Interviewer: Which surface of the target, a bacterial DUF971 domain-containing protein, does this nanobody cover?

Designer: An exposed strand near the N-terminus and the hydrophobic patch beside it. A model supplies every structure and outcome here, so all are computed, not measured.

Interviewer: The target sequence is MKTPIKIERIEGAGVKIKWNSGEENLLGFETLRTHCPCATCREKRGDSSHSKPITGGTSLLKVIEHTKDEELKLNQIRLIGNYAIGLDWADGHSTGIYTFQYLNELTERA

The starting nanobody is QVQLQESGGGLVQAGGSLRLSCAASGNESVFLAMGWYRQAPGKEREFVAAIYRDGPLGYADSVKGRFTISRDNAKNTVYLQMNSLKPEDTAVYYCASIFDDYWGQGTQVTVSS

This is the structural model for those sequences.
């Protein structure tokens, strides 16, 4: 099983992972953010099995938005147990639990 | 604020032993997953050994059987016992968190033939 032996934030690029296999991979901040595994982010991607009734006629597009820079600026990486990391983004998003298996899957999709 | 401080480096003859220490202060969660890395002049920094809360995770092939990583949770300290040292082990040795960008200042190990 692949387990990280070093993770580094690379400014302007992403998170570099060195695995116990000897492999090194770089996951861009955009890749990590858009594939955040939390329930809210999975729903936005359509990954959940949830269906909703069609709502009628009116949408309100005004939302207080963080900049794309804040959404992609990674402030901290936290160890969760001995199987996952959490990522704390500058816009306050911190709810994703990225298992080591999931991180490896993301490196394989790139 | 997290601080990592290495100690125990020095000059030793080939075949000798050294024990490095890495004391962590500040956020105790950084101590849960730590590693040793080394950099010889003109070379890239390379992995030596890593330890998680449950014990040693692994070693670089070049040091297996000679180096042992361990931890003392009461002192928030990680150790690297280096036996059967070779001249190619000469490097600056760094401890670091595995999961973020906290690094020690490094300690020089020099192995003479």
């Amino acid at each position: 099983m692949k387990t990280p032996i070093k993770i580094e934030r690379i400014e302007g690029a992403g998170v570099k992972i060195k695995w116990n296999s000897g492999e090194e991979n770089l996951l861009g901040f955009e890749t990590l953010r858009t594939h955040c595994p939390c329930a809210t982010c999975r729903e936005k991607r359509g990954d959940s099995s949830h269906s909703k009734p069609i709502t009628g006629g009116t949408s309100l597009l005004k939302v207080i938005e963080h900049t794309k820079d804040e959404e992609l600026k990674l402030n901290q990486i936290r160890l969760i147990g001995n199987y996952a990391i959490g990522l704390d983004w500058a816009d306050g998003h911190s709810t994703g639990i990225y298992t080591f298996q999931y991180l490896n899957e993301l490196t394989e999709r790139a | 604020q997290v601080q990592l401080q290495e100690s125990g480096g020095g000059l030793v003859q080939a075949g000798g032993s050294l024990r490095l220490s890495c004391a962590a202060s500040g956020n105790e969660s950084v101590f849960l997953a730590m590693g040793w890395y080394r950099q010889a002049p003109g070379k890239e920094r390379e992995f030596v050994a890593a330890i998680y809360r449950d014990g040693p995770l692994g070693y670089a092939d070049s040091v297996k059987g000679r180096f042992t990583i361990s931890r003392d949770n009461a002192k928030n300290t990680v150790y690297l016992q280096m036996n059967s040292l070779k001249p190619e082990d000469t490097a600056v040795y760094y401890c670091a968190s595995i999961f973020d960008d906290y690094w020690g200042q490094g300690t020089q190990v020099t192995v003479s033939s």

With each chain numbered sequentially, not by an antibody scheme, how do they meet?

Designer: The binder's CDR3 runs along target Ile5 to Arg9, its CDR2 lies by target Thr3 and Asn82, and its framework Tyr37, Phe47 and Trp103 meet target Ile5 and Lys6.

Interviewer: Changes are always in the binder. What about leucine 57 to isoleucine with aspartate 101 to phenylalanine?

Designer: Leu57 rests on target Thr3, and Asp101 bonds to target Arg9 through its backbone and a salt bridge. The variant underperforms the start in silico, with no reliable placement. Losing the charge pair may contribute.

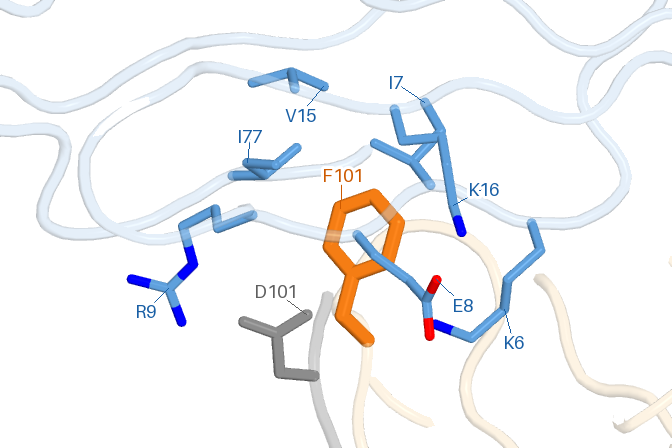
Aspartate 101 to phenylalanine is overlaid on the earlier pose near target Glu8 and Arg9, with the old side chain gray, the new orange and the target blue. In every panel, a dashed line is a polar contact in that particular model; only those that persist from model to model count as bonds in the text.

Interviewer: And proline 56 to tyrosine, at a CDR2 position with no stable contact?

Designer: That is predicted to be helpful and is kept. Tyr56 lies against target Thr3 and hydrogen-bonds to target Asn20, so the longer side chain probably reaches surface that proline cannot.

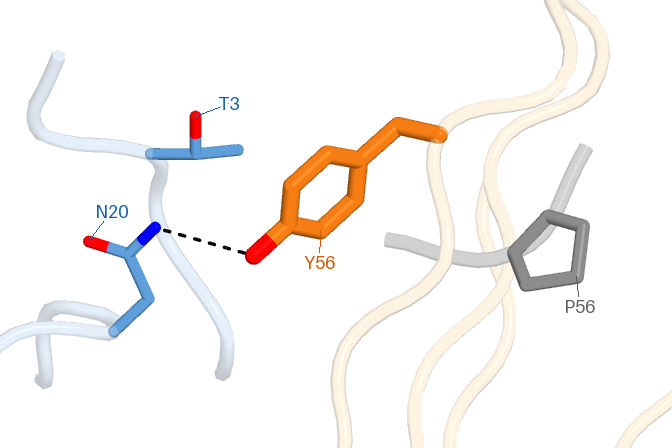
Proline 56 to tyrosine is shown with target Thr3 and Asn20.

Interviewer: Glu28 in CDR1 also lacks a steady partner. What does glutamate 28 to isoleucine do?

Designer: The variant is much less likely to bind, by the model, than the best design so far. No dependable pose emerges, and the contacts don't explain why.

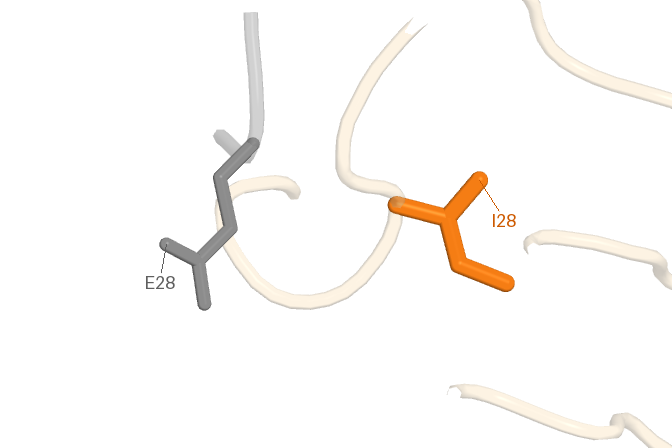
Glutamate 28 to isoleucine is overlaid on the earlier pose, with no target residue close enough to draw.

Interviewer: How about leucine 32 to aspartate with phenylalanine 99 to isoleucine?

Designer: Leu32 touches target Leu79, while Phe99 sits among target Pro4, Ile7, Leu79, Ile85 and Phe100. The pair outperforms the best design so far in silico and carries forward. Asp32 only grazes Leu79, and Ile99 meets target Ile77, Arg78, Leu79 and Ile85. A compact, branched side chain may suit this patch, though neither change is isolated.

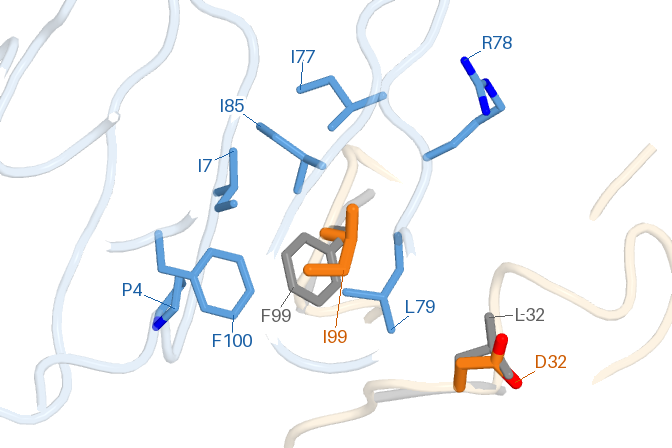
Phenylalanine 99 to isoleucine and leucine 32 to aspartate appear with target Ile7, Ile77, Leu79 and Ile85.

Interviewer: Take alanine 33 to proline, aspartate 54 to glutamate and serine 97 to arginine.

Designer: Ala33 brushes target Leu79, Asp54 hydrogen-bonds to target Asn82, and Ser97's backbone bonds to target Lys6. The combination is predicted to be harmful. Pro33 packs against Leu79 and Arg97 keeps the backbone bond, but Glu54 hardly reaches Asn82 and binder Tyr56 loses its partners. CDR2 may fit less well.

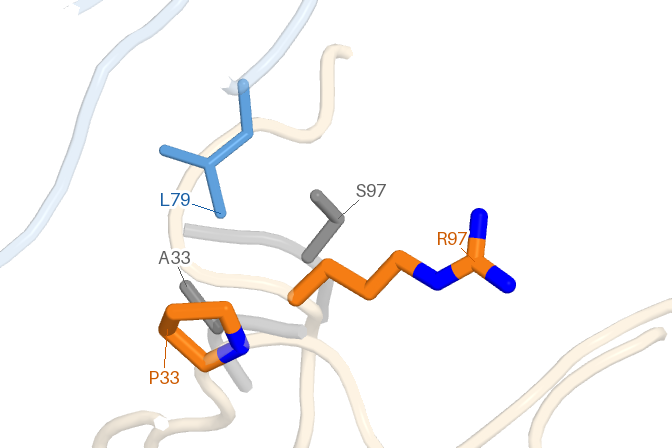
Serine 97 to arginine and alanine 33 to proline are shown with target Leu79.

Interviewer: What of tyrosine 52 to leucine, serine 97 to threonine and aspartate 101 to asparagine?

Designer: Tyr52 touches target Thr3 and Phe100 and bonds to target Pro4's backbone. Ser97 holds target Lys6, and Asp101 now sits near the like-charged target Glu8. This variant underperforms in silico. The binder shifts and none of the new residues finds a stable contact, perhaps because Tyr52 helps fix the pose.

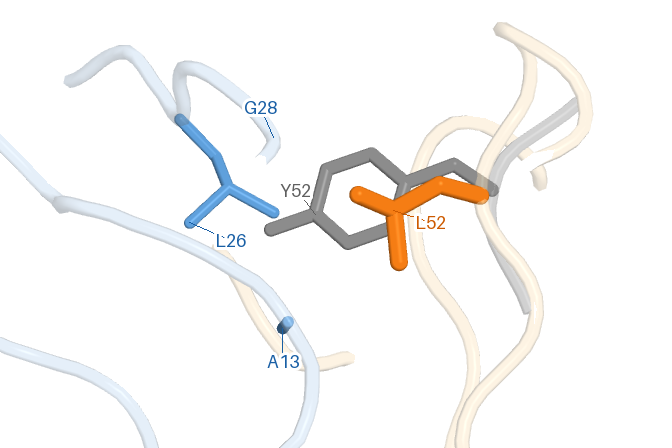
Tyrosine 52 to leucine appears in the variant's pose with target Ala13, Leu26 and Gly28.

Interviewer: And serine 29 to tyrosine, glycine 58 to valine and aspartate 100 to glutamate?

Designer: Only Asp100 has steady partners, target Lys6, Arg9 and Ile77. By the model this variant is more likely to bind, and it becomes the best design so far. Tyr29 skims target Gln76, and Val58 meets target Asn20. Glu100 gives up Ile77 but pairs backbones with target Ile7 and lies along Arg9, keeping the salt bridge. Its extra length plausibly allows both, though the credit is shared.

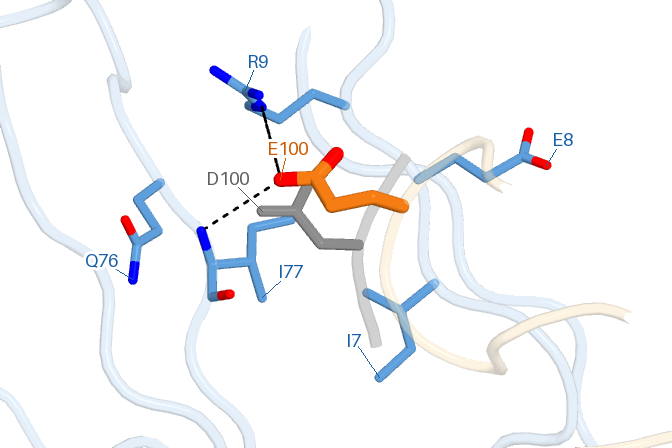
Aspartate 100 to glutamate is shown with target Ile7, Arg9 and Ile77.

Interviewer: Consider tyrosine 56 to glutamate, isoleucine 98 to aspartate and isoleucine 99 to glutamine.

Designer: Tyr56 contacts target Thr3 and Asn82, Ile98 meets target Ile5 and Ile7, and Ile99 touches target Ile7, Ile77 and Leu79. The set is predicted to be very harmful, and the model cannot place the binder with confidence. Burying polar groups against hydrophobic side chains is probably costly.

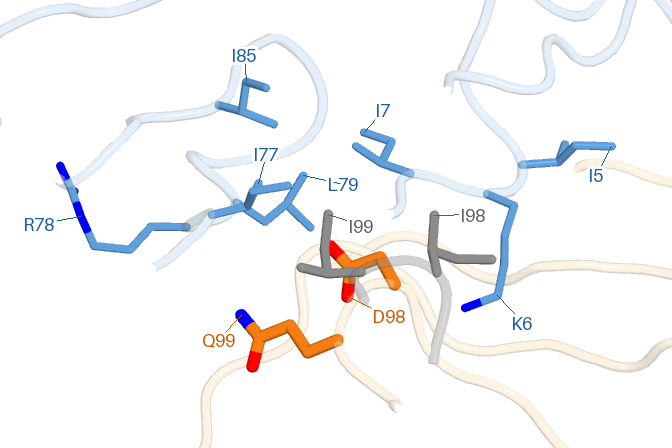
Isoleucine 99 to glutamine and isoleucine 98 to aspartate are overlaid on the earlier pose near target Ile5, Ile7 and Leu79.

Interviewer: What happens with alanine 33 to glycine, arginine 53 to lysine and leucine 57 to alanine?

Designer: Ala33 just reaches target Leu79, and the others now have no steady contact. In silico the variant outperforms the best design so far by a wide margin and replaces it. The new residues add no contacts, although binder Ile98 now packs against target Ile7. Smaller side chains might let the loops settle, but the contacts hardly explain so large a gain.

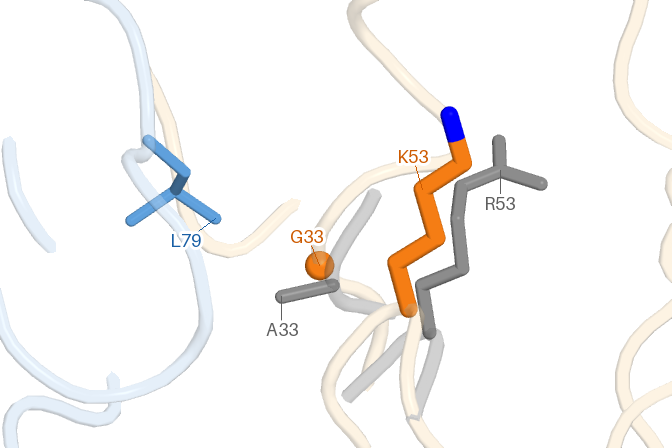
Alanine 33 to glycine and arginine 53 to lysine appear with target Leu79.

Interviewer: How do tyrosine 56 to phenylalanine, aspartate 101 to proline and tyrosine 102 to aspartate fare?

Designer: Tyr56 lies on target Thr3 and Asn82, Asp101 is near target Glu8, and Tyr102 grazes target Lys6. The result is far less likely to bind, by the model. Phe56 keeps only Asn82, Pro101 brushes Lys6 and Glu8, and Asp102 has no stable partner. Binder Ile98 stops packing against target Ile7, so proline may distort CDR3.

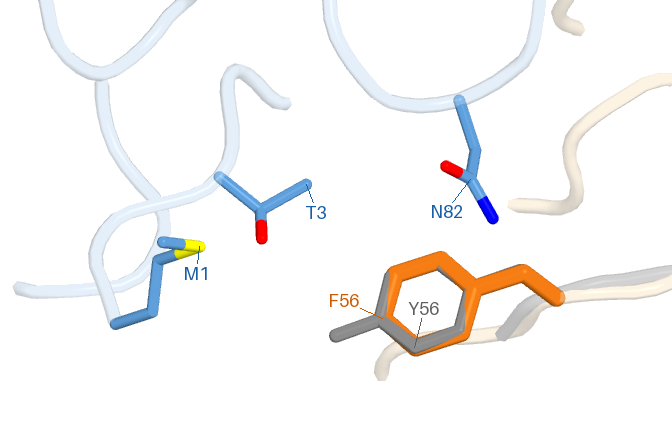
Tyrosine 56 to phenylalanine is shown with target Met1, Thr3 and Asn82.

Interviewer: And aspartate 32 to asparagine, aspartate 54 to asparagine and isoleucine 99 to phenylalanine?

Designer: Asp32 now rests on target Leu79, Asp54 bonds to target Asn82, and Ile99 occupies the hydrophobic patch. The variant underperforms badly in silico. Asn32 and Phe99 keep the same partners, but Asn54 loses the hydrogen bond and binder Ile98 its packing on target Ile7. Either loss could matter.

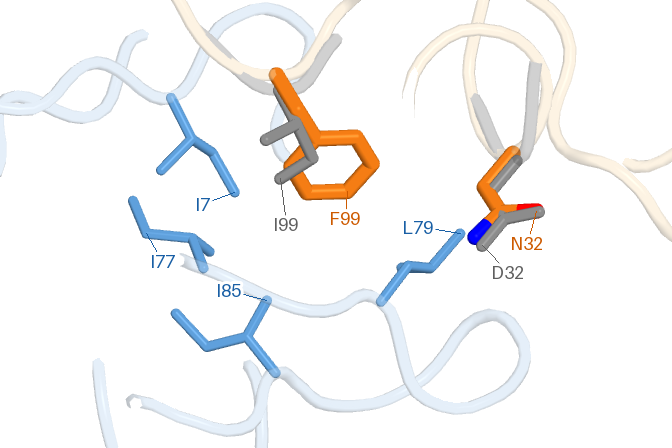
Isoleucine 99 to phenylalanine and aspartate 32 to asparagine appear with target Ile7, Ile77 and Leu79.

Interviewer: What about tyrosine 52 to valine, alanine 96 to glycine and glutamate 100 to glutamine?

Designer: Tyr52 now spans target Thr3, Pro4, Leu79, Asn82 and Phe100. Ala96 skims target Lys6, and Glu100 grips the strand and target Arg9. These changes are predicted to be strongly harmful, leaving no trustworthy pose. Removing both a ring and a salt bridge may cost two anchors.

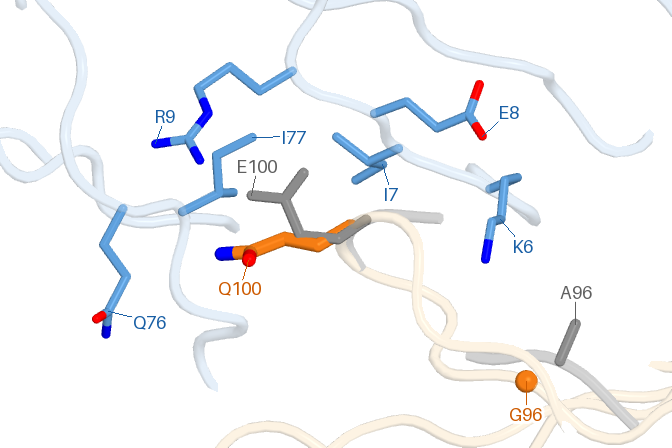
Glutamate 100 to glutamine and alanine 96 to glycine are shown with target Lys6, Ile7 and Arg9.

Interviewer: Starting from those same contacts, what does tyrosine 52 to asparagine do alone?

Designer: By the model, binding becomes much less likely. Asn52 only bonds to target Gly81's backbone, and binder Asp54 loses target Asn82. Tyrosine apparently provides both a broad packing surface and support for its loop.

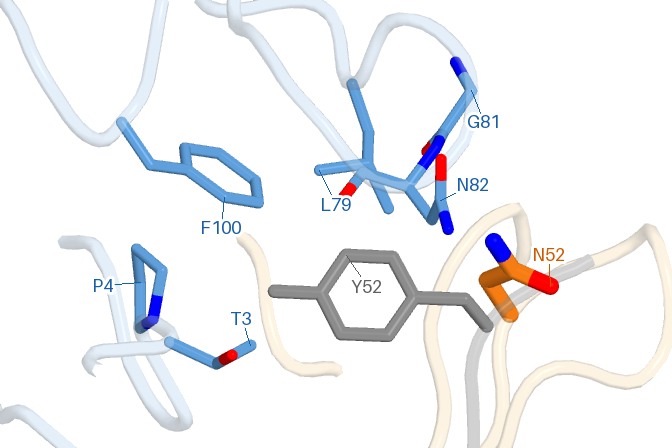
Tyrosine 52 to asparagine appears with target Thr3, Pro4, Gly81, Asn82 and Phe100.

Interviewer: And tyrosine 52 to methionine, isoleucine 99 to phenylalanine and glutamate 100 to tryptophan?

Designer: The originals hold target Pro4 and its surroundings, the hydrophobic patch and target Arg9, respectively. The variant underperforms severely in silico, without a settled pose. Hydrophobic bulk probably cannot replace tyrosine's hydrogen bond or glutamate's charge.

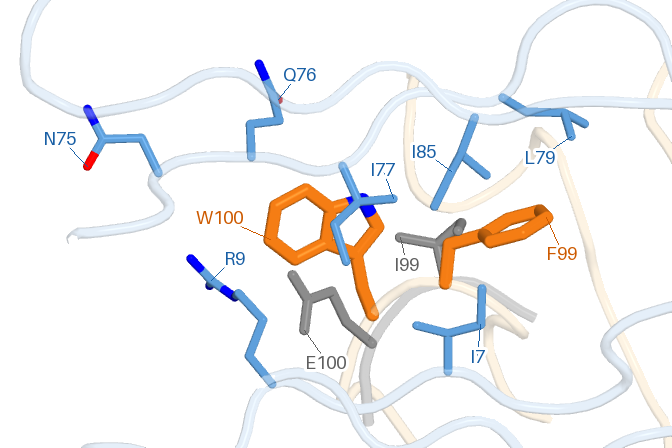
Glutamate 100 to tryptophan and isoleucine 99 to phenylalanine are shown with target Arg9, Ile77 and Leu79.

Interviewer: Take aspartate 54 to glycine, tyrosine 56 to arginine and glutamate 100 to glycine.

Designer: Asp54 and Tyr56 share target Asn82, Tyr56 also touches target Thr3, and Glu100 pairs with target Arg9. The trio is predicted to be harmful. Arg56 hydrogen-bonds to Thr3 and Asn82's backbone, but Gly54 loses contact and Gly100 keeps only backbone bonds to target Lys6 and Ile7. The missing acidic side chains likely outweigh the new bonds.

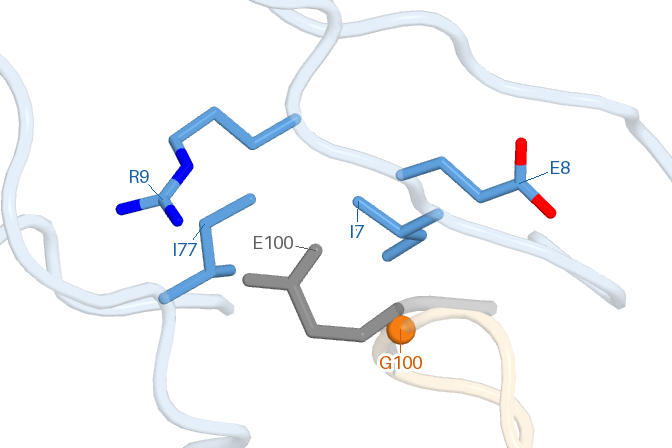
Glutamate 100 to glycine appears with target Ile7, Glu8 and Arg9.

Interviewer: Ile98 packs against target Ile5 and Ile7. What of isoleucine 98 to tyrosine?

Designer: That single change makes binding far less likely, by the model. Tyr98 keeps Ile5 and the backbone pairing but trades packing on Ile7 for target Leu79, while binder Tyr52 and Val58 lose target Thr3. The ring seems too large for this slot.

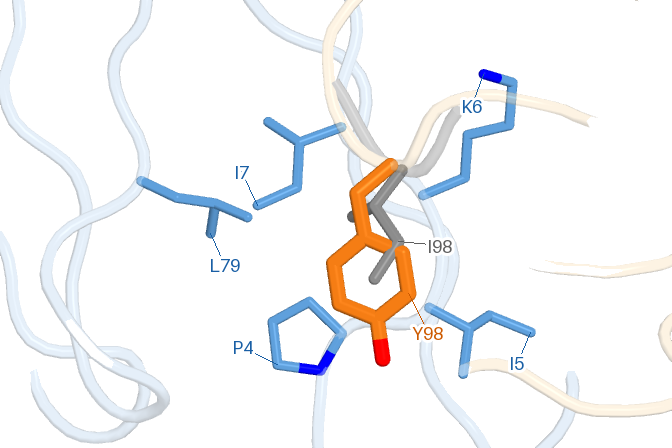
Isoleucine 98 to tyrosine is shown with target Ile5, Ile7 and Leu79.

Interviewer: How about glycine 33 to leucine, alanine 50 to tyrosine and tyrosine 102 to threonine?

Designer: The originals lightly touch target Leu79, Ile5 and Lys6, respectively. Great harm is predicted, and no convincing pose forms. Positions 33 and 50 may have little room for larger side chains.

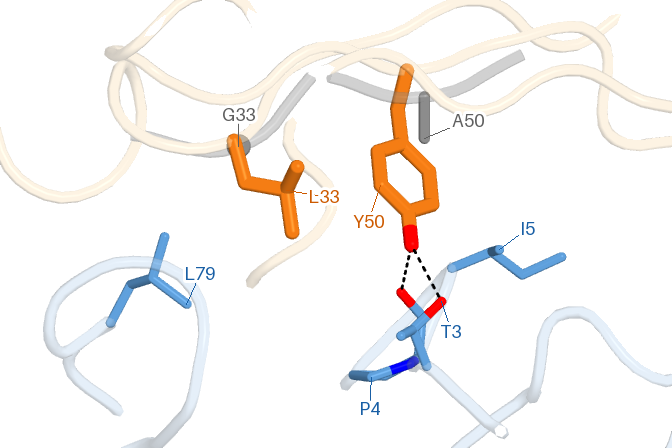
Alanine 50 to tyrosine and glycine 33 to leucine appear with target Pro4, Ile5 and Leu79.

Interviewer: And glutamate 100 to glutamine with tyrosine 102 to glutamate?

Designer: Glu100 bonds to target Lys6, Ile7 and Arg9, and Tyr102 brushes Lys6. The pair underperforms heavily in silico. Gln100 retains only its backbone bond to Lys6, and Glu102 finds no steady partner. Charge at 100 probably matters, though it isn't isolated.

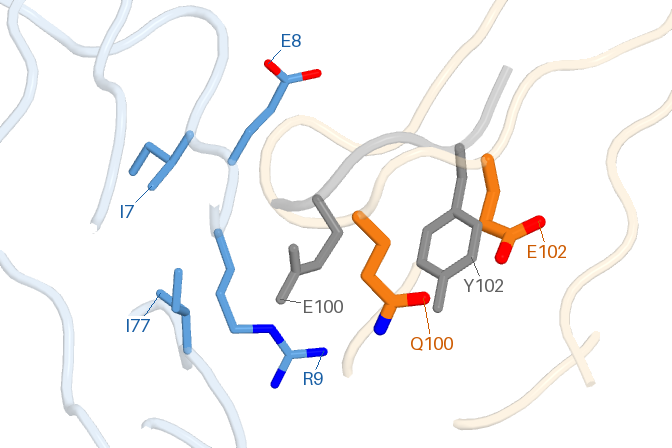
Glutamate 100 to glutamine and tyrosine 102 to glutamate are shown with target Ile7, Glu8 and Arg9.

Interviewer: What about tyrosine 56 to arginine with serine 97 to arginine?

Designer: Tyr56 covers target Thr3 and Asn82, and Ser97's backbone holds target Lys6. This variant is less likely to bind, by the model. Arg56 hydrogen-bonds to both of tyrosine's partners and Arg97 keeps the backbone bond, yet binder Ile98 shifts its packing from target Ile7 to Lys6. A bulky residue at 97 may disturb CDR3.

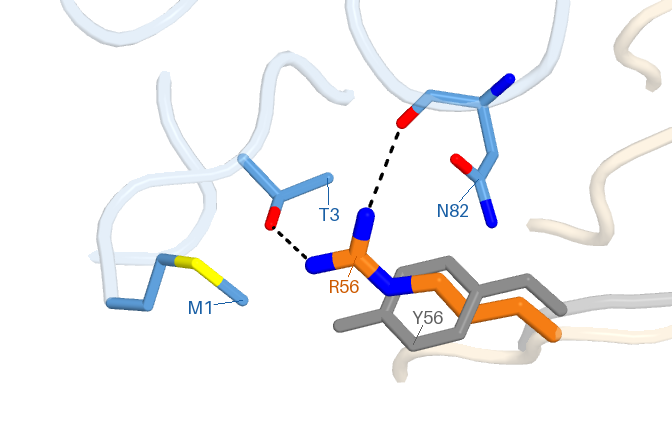
Tyrosine 56 to arginine appears with target Met1, Thr3 and Asn82.

Interviewer: Which design is best overall?

Designer: The one that adds Gly33, Lys53 and Ala57 to the earlier Tyr29, Asp32, Tyr56, Val58, Ile99 and Glu100. It far outperforms the start in silico, with a confidently predicted interface.

Its sequence is QVQLQESGGGLVQAGGSLRLSCAASGNEYVFDGMGWYRQAPGKEREFVAAIYKDGYAVYADSVKGRFTISRDNAKNTVYLQMNSLKPEDTAVYYCASIIEDYWGQGTQVTVSS

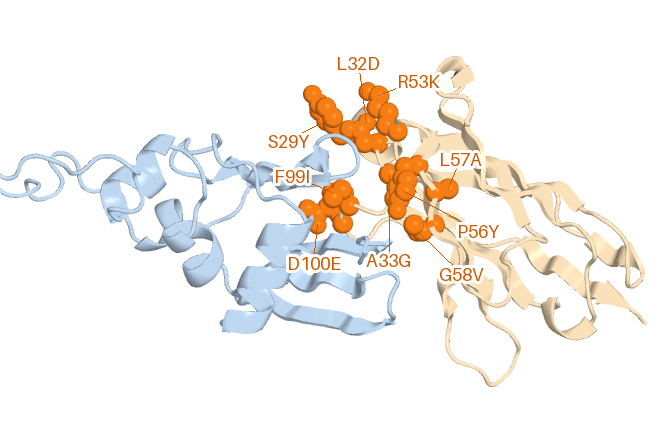
The final complex shows the target in pale blue and the binder in pale orange, with side chains that differ from the start as orange spheres.

Interviewer: So what does this target want from a binder?

Designer: The predictions favor a CDR3 whose backbone bonds to target Lys6 and Ile7, flanked by framework Tyr37, Phe47 and Trp103. Isoleucines at binder 98 and 99 suit target Ile5, Ile7, Ile77 and Leu79, and glutamate at 100 complements target Arg9. In CDR2, they favor tyrosines at 52 and 56 around target Thr3 and Asn82, with aspartate at 54 bonding to Asn82.

They disfavor replacing binder Tyr52 or Glu28, or putting tyrosine at 98. With less certainty, since these changes come in groups, they also argue against polar residues at 98 and 99, losing the charge at 100, and bulk at 33, 50 or 97.